Nanobody substitutions against a Rhodococcus nitroreductase domain-containing protein

The target was a nitroreductase domain-containing protein from Rhodococcus, possibly just one domain of it.

Target sequence: MGTGGTPSERTSLSLGSGAFQVYDESISDRLSDLLSHYFDHPRMYCFAQDWRGIQFFILDKLTQNKPETMVYIYDPARGIAEELLPYGLLLLRIADGTILNGCALDRFAFWLQQAGLSSLDVGQCITPRVFVFLGGNEEDYDTDPRSAIRPALRVCILEDEKEAER

Starting nanobody, numbered sequentially along the chain: EVQLVESGGGLVQTGGSLRLSCTASGSLFRFYRMGWYRQVPGTQYELVAGISVFGTTKYEDSVKGRFTISRDNAKNTLYLQMNSLKPEDTGMYYCAGRRIGRRKLSWGQGTQVTVSS

Every structure and outcome here reflects a computed view of the interface, not a lab measurement.

The first design changed G to K at position 101 in the binder's CDR3, and predicted affinity rose. Glycine had offered only a backbone hydrogen bond to the target's Y38. Lysine kept it, packed against P76 and F133, and hydrogen-bonded to the backbone of V155, L158 and D160, the last through its own backbone. Its long stem and amino tip probably suited a site mixing nonpolar surface with exposed carbonyls. This became the current lead.

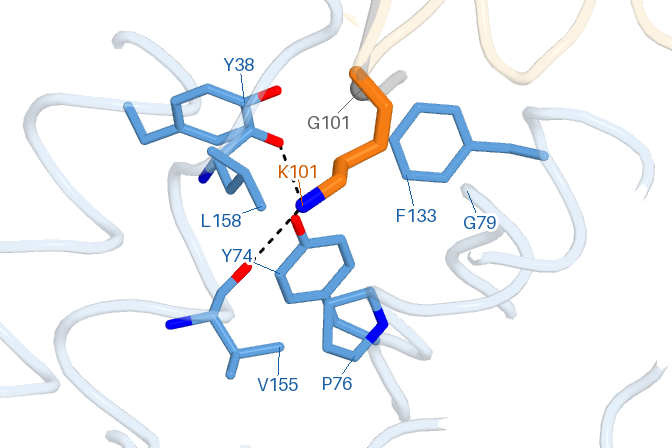
G to K at position 101 near target Y38, P76, F133, V155 and L158, with the old side chain gray, the new one orange and target residues blue. The close-ups each come from a single predicted structure, whose polar contacts are dashed; the text follows the consensus of the predictions, so the two can differ.

With K to R at position 101 and K to L at position 104, both in CDR3, the binder was predicted to bind less tightly. Arginine reached the target's P76 and I157 backbone but gave up the bonds to L158 and D160. Leucine left E163 and only grazed D160, and the binder's R98 lost its salt bridge to E159. Either substitution could have loosened the hold on that acidic loop.

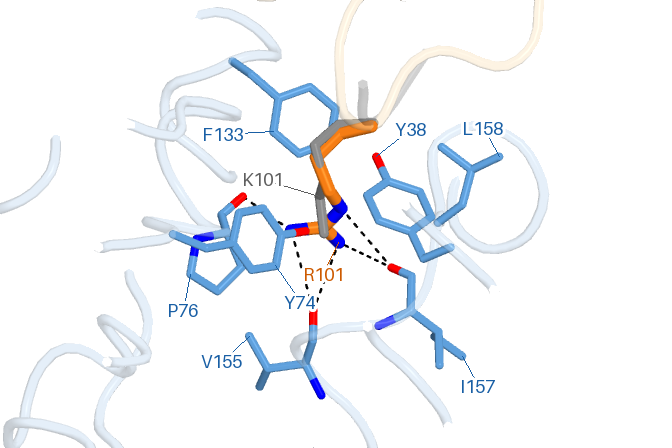
K to R at position 101, with target Y38, P76, F133, V155, I157 and L158.

When R to S at position 33 in CDR1 was paired with I to V at position 100 in CDR3, predicted recognition deteriorated sharply. R33 had hydrogen-bonded to the target's Y38 backbone, and I100 had lain against F39, Y74, G79 and I80. Both replacements were shorter and may have fallen short of those partners, but the complex could not be modelled reliably.

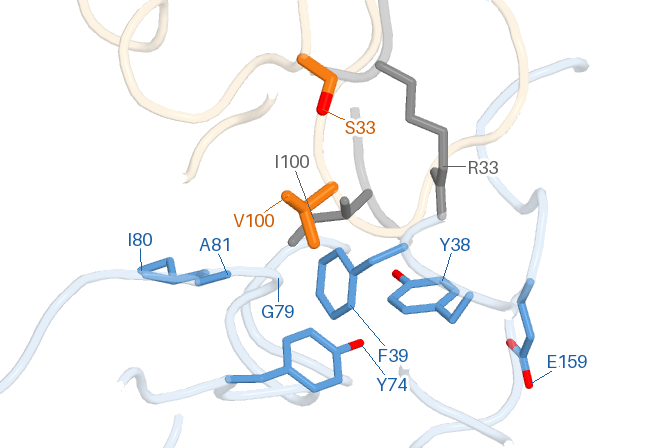
I to V at position 100 and R to S at position 33, with target Y38, F39, Y74, G79 and I80.

Carrying R to L at position 33 and R to Q at position 103 in CDR3, the binder's predicted affinity fell steeply. Again no dependable binding arrangement emerged. Leucine's side chain could not donate a hydrogen bond to the target's Y38, and neutral glutamine could not replace R103's salt bridge to E161, so either loss might have mattered.

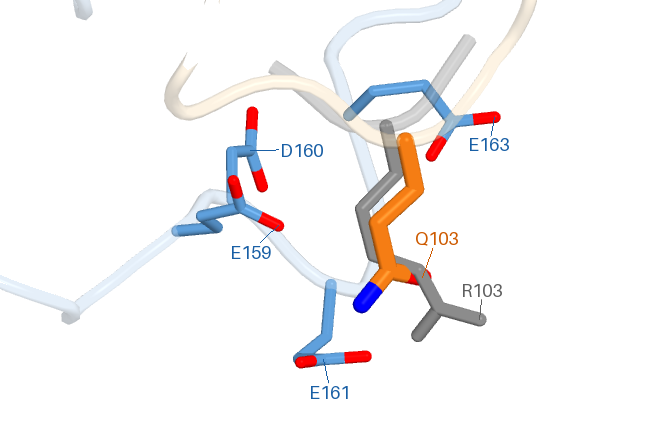
R to Q at position 103, laid onto the earlier design's pose, with target E159, D160, E161 and E163.

With S to N at position 52 and T to H at position 56, both in CDR2, the binder appeared to bind more tightly in the prediction. Serine had only brushed the target, whereas asparagine hydrogen-bonded to H41 and the backbone of F39 and D40. Histidine traded threonine's bonds to D40 and H41 for packing against H41 and P42, and the binder's V53 settled against F39. The pair seemed to divide the polar and packing work on this loop, and became the current lead.

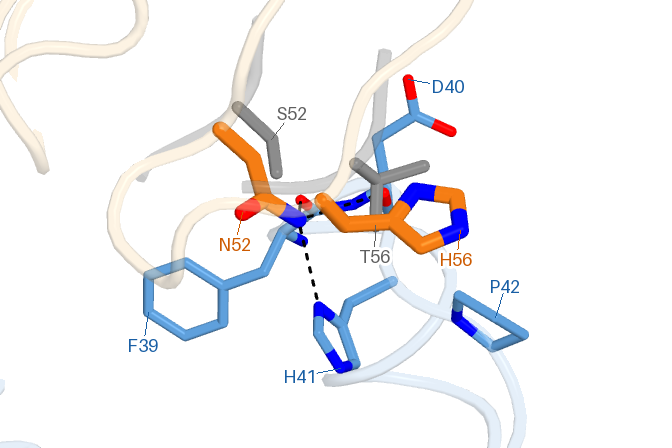
S to N at position 52 and T to H at position 56, with target F39, D40, H41 and P42.

After F to Q at position 31 in CDR1 and K to G at position 104, predicted recognition continued about unaltered. Glutamine still packed on the target's I80 and added a hydrogen bond to the A81 backbone. Glycine gave up lysine's packing on E163, and the binder's R30 lost its salt bridge to E82. Gains and losses may have cancelled, and the current lead stayed.

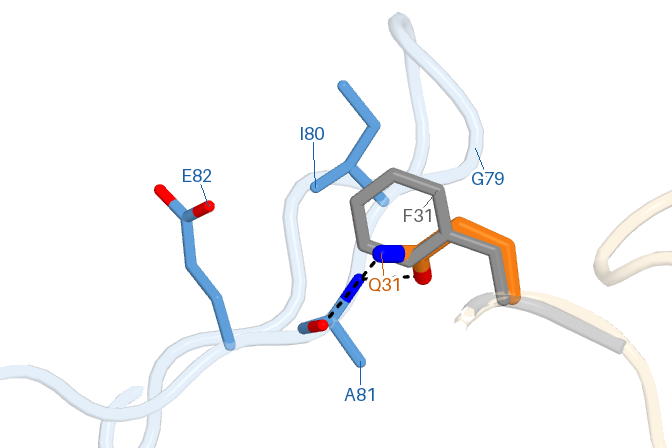
F to Q at position 31, with target G79, I80, A81 and E82.

Given N to T at position 52 and K to Y at position 104, the binder's predicted affinity fell. Threonine merely rested against the target's D40, without asparagine's hydrogen bonds, and the binder's V53 came off F39. Tyrosine packed on E163 as lysine had. The missing amide looked the likelier cause, though it was not tested alone.

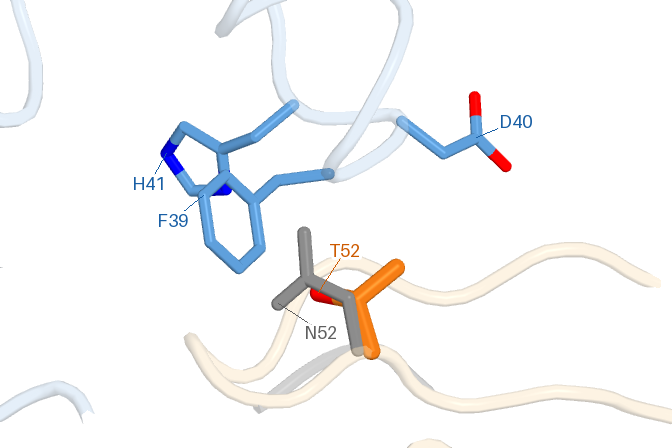
N to T at position 52, with target F39, D40 and H41.

With H to T at position 56 and K to G at position 101, both returns to the starting residues, modelled binding was less tight. Threonine regained a hydrogen bond to the target's H41 but left P42. Glycine kept only the backbone bond to Y38, and the binder's R33 and R103 also lost polar contacts. This agreed with the first design on the value of lysine, without settling histidine's share.

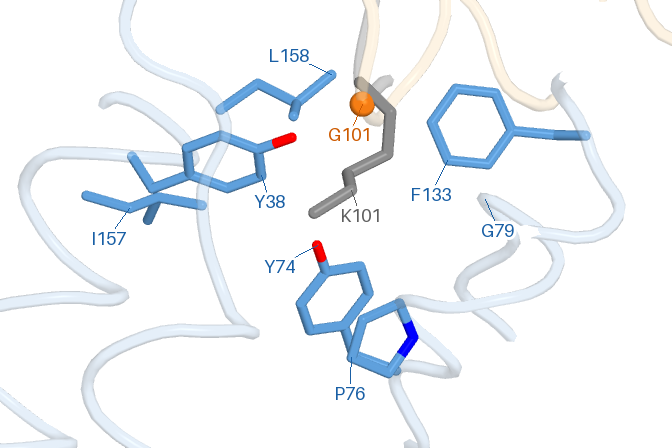
K to G at position 101, with target Y38, Y74, P76, F133 and L158.

When F to E at position 31 came with I to T at position 100, predicted recognition deteriorated badly. Glutamate hardly reached the target's I80, and the binder's R30 lost E82. Threonine met Y38 and F39 but no longer Y74, G79, I80 or A81. An acid near E82 and a small polar residue in a hydrophobic patch were both plausible liabilities.

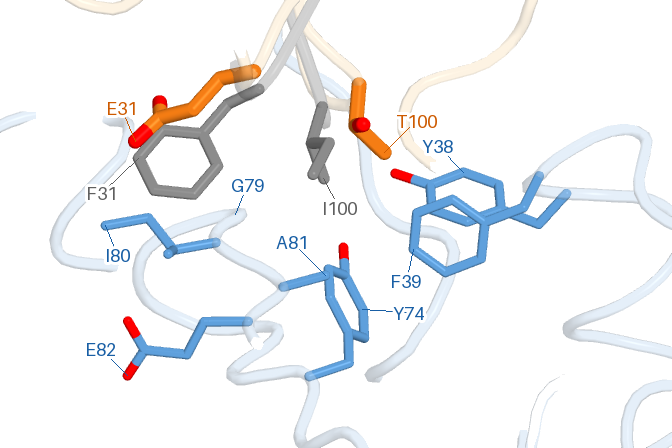
I to T at position 100 and F to E at position 31, with target Y38, F39, Y74, I80, A81 and E82.

Carrying L to D at position 28 and F to Q at position 31, both in CDR1, the binder gained predicted affinity. Glutamine again packed on the target's I80 and bonded to the A81 backbone. The binder's R99 and K101 gained bonds to the G79 and P76 backbone respectively, while R30 lost E82. Neither residue at 28 held a steady contact, so the contacts did not explain why this pairing beat the earlier one with Q31. It became the current lead.

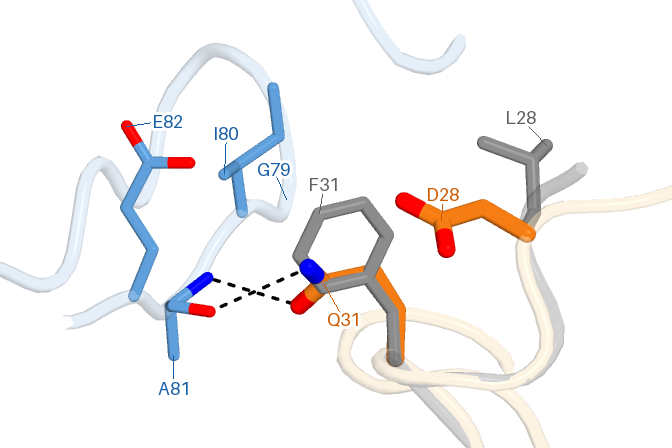
F to Q at position 31 and L to D at position 28, with target G79, I80, A81 and E82.

With K to H at position 104 alone, the binder was predicted to bind about as tightly. Histidine packed on the target's E163 just as lysine had, although the binder's K101 lost its bond to P76. A full positive charge seemed unnecessary here, and the current lead was kept.

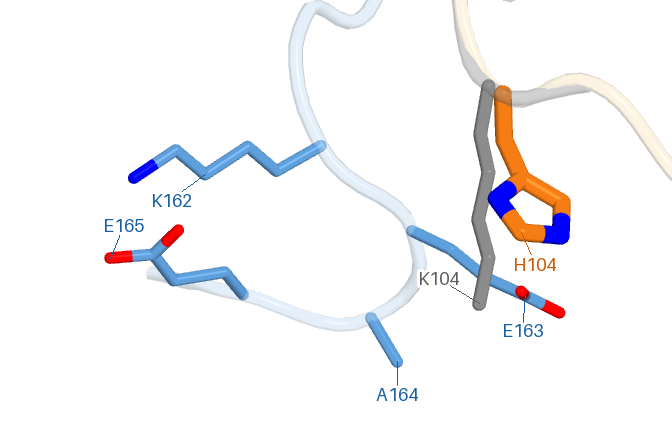
K to H at position 104, with target K162, E163, A164 and E165.

After F to H at position 54 in CDR2 and K to R at position 101, predicted recognition deteriorated severely, leaving no trustworthy model of the complex. F54 had nestled among the target's F39, H41, F57, L59, Y72 and A81, a largely hydrophobic pocket that probably suited a smaller, polar ring poorly. Arginine had already appeared in a weaker design, so it may have shared the blame.

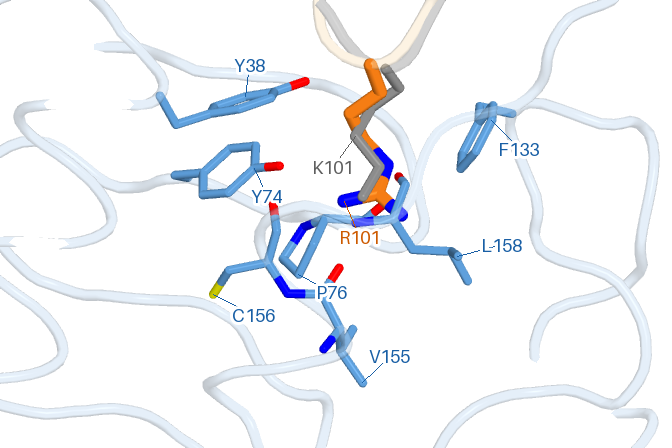
K to R at position 101, laid onto the earlier design's pose, with target Y38, P76, F133, V155 and L158.

Given I to V at position 100 and R to S at position 102 in CDR3, the binder lost predicted affinity. Valine, one carbon shorter, kept the target's F39 and G79 but missed Y74 and I80. Both arginine and serine at 102 only skimmed the acidic loop. Reduced packing seemed the better explanation, though the lost charge could have contributed.

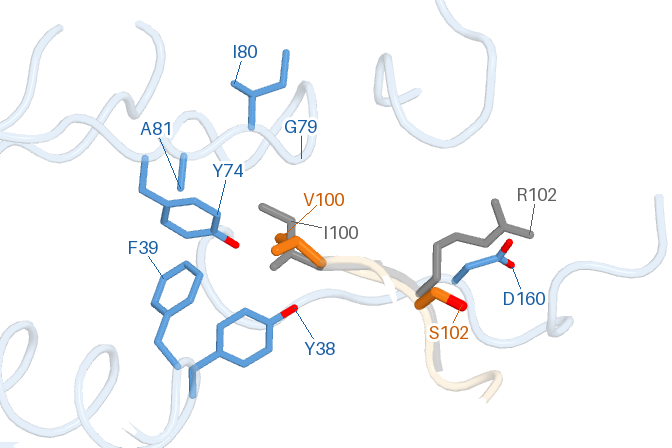
I to V at position 100 and R to S at position 102, with target F39, Y74, G79, I80 and D160.

With R to H at position 33 alone, modelled binding was far less tight. Histidine leaned on the target's F39 instead of hydrogen-bonding to the Y38 backbone, and the binder's K104 came off E163. This isolated position 33 and suggested that arginine's long, charged donor mattered, consistent with the serine and leucine designs.

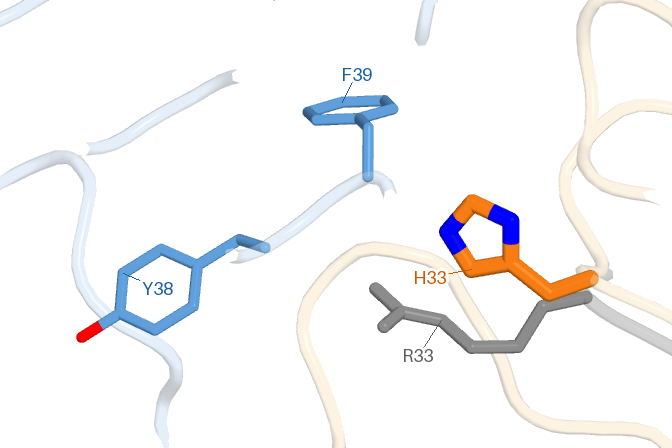
R to H at position 33, with target Y38 and F39.

When K to S at position 101 was combined with R to Y at position 103, predicted recognition deteriorated. Serine retained the target's Y38 and F133 but lost the bonds to P76, V155, L158 and D160. Tyrosine packed on D160 in place of arginine's salt bridges to E159 and E161. Lost reach and lost charge probably both counted.

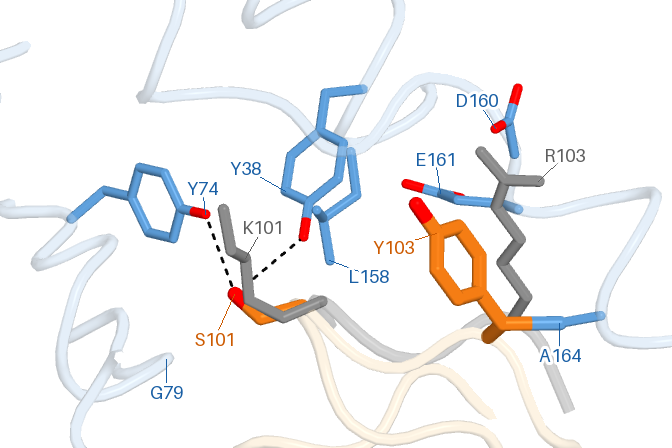
K to S at position 101 and R to Y at position 103, with target Y38, Y74, L158, D160 and E161.

The best design overall carried D28, Q31, N52, H56 and K101. It had a confidently modelled interface and was predicted to bind far better than the start.

Final sequence: EVQLVESGGGLVQTGGSLRLSCTASGSDFRQYRMGWYRQVPGTQYELVAGINVFGHTKYEDSVKGRFTISRDNAKNTLYLQMNSLKPEDTGMYYCAGRRIKRRKLSWGQGTQVTVSS

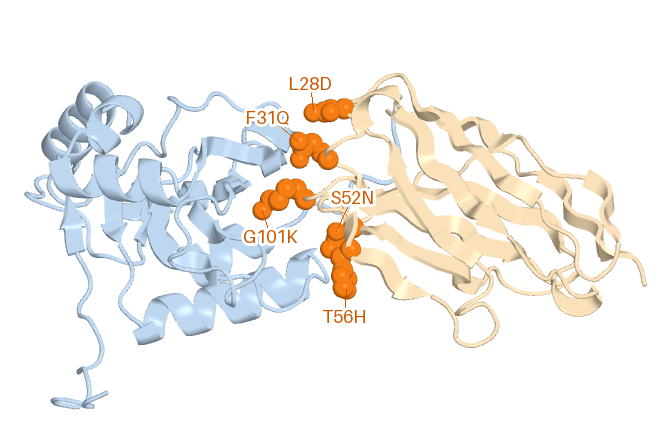
The whole final complex, with the target pale blue, the binder pale orange and side chains differing from the start as orange spheres.

For this target, the predictions favored two hydrophobic anchors on the binder, F54 in the pocket around the target's F57, L59 and Y72, and I100 against F39, Y74 and I80. They also favored long, positive side chains that bonded to target backbone, R33 at Y38 and K101 at P76, V155 and L158. Those two had the clearest support, from single substitutions. The binder's N52 and H56 together suited the target's F39 to P42 stretch, Q31 fitted beside I80 and A81, and R98 and R103 complemented the acidic E159 and E161. Position 104 looked tolerant.

The predictions argued against replacing R33 or K101, even with another basic residue. On evidence from paired substitutions only, they also disfavored smaller or more polar residues at 54 and 100, threonine at 52, an acid at 31, and removing the charge at 103.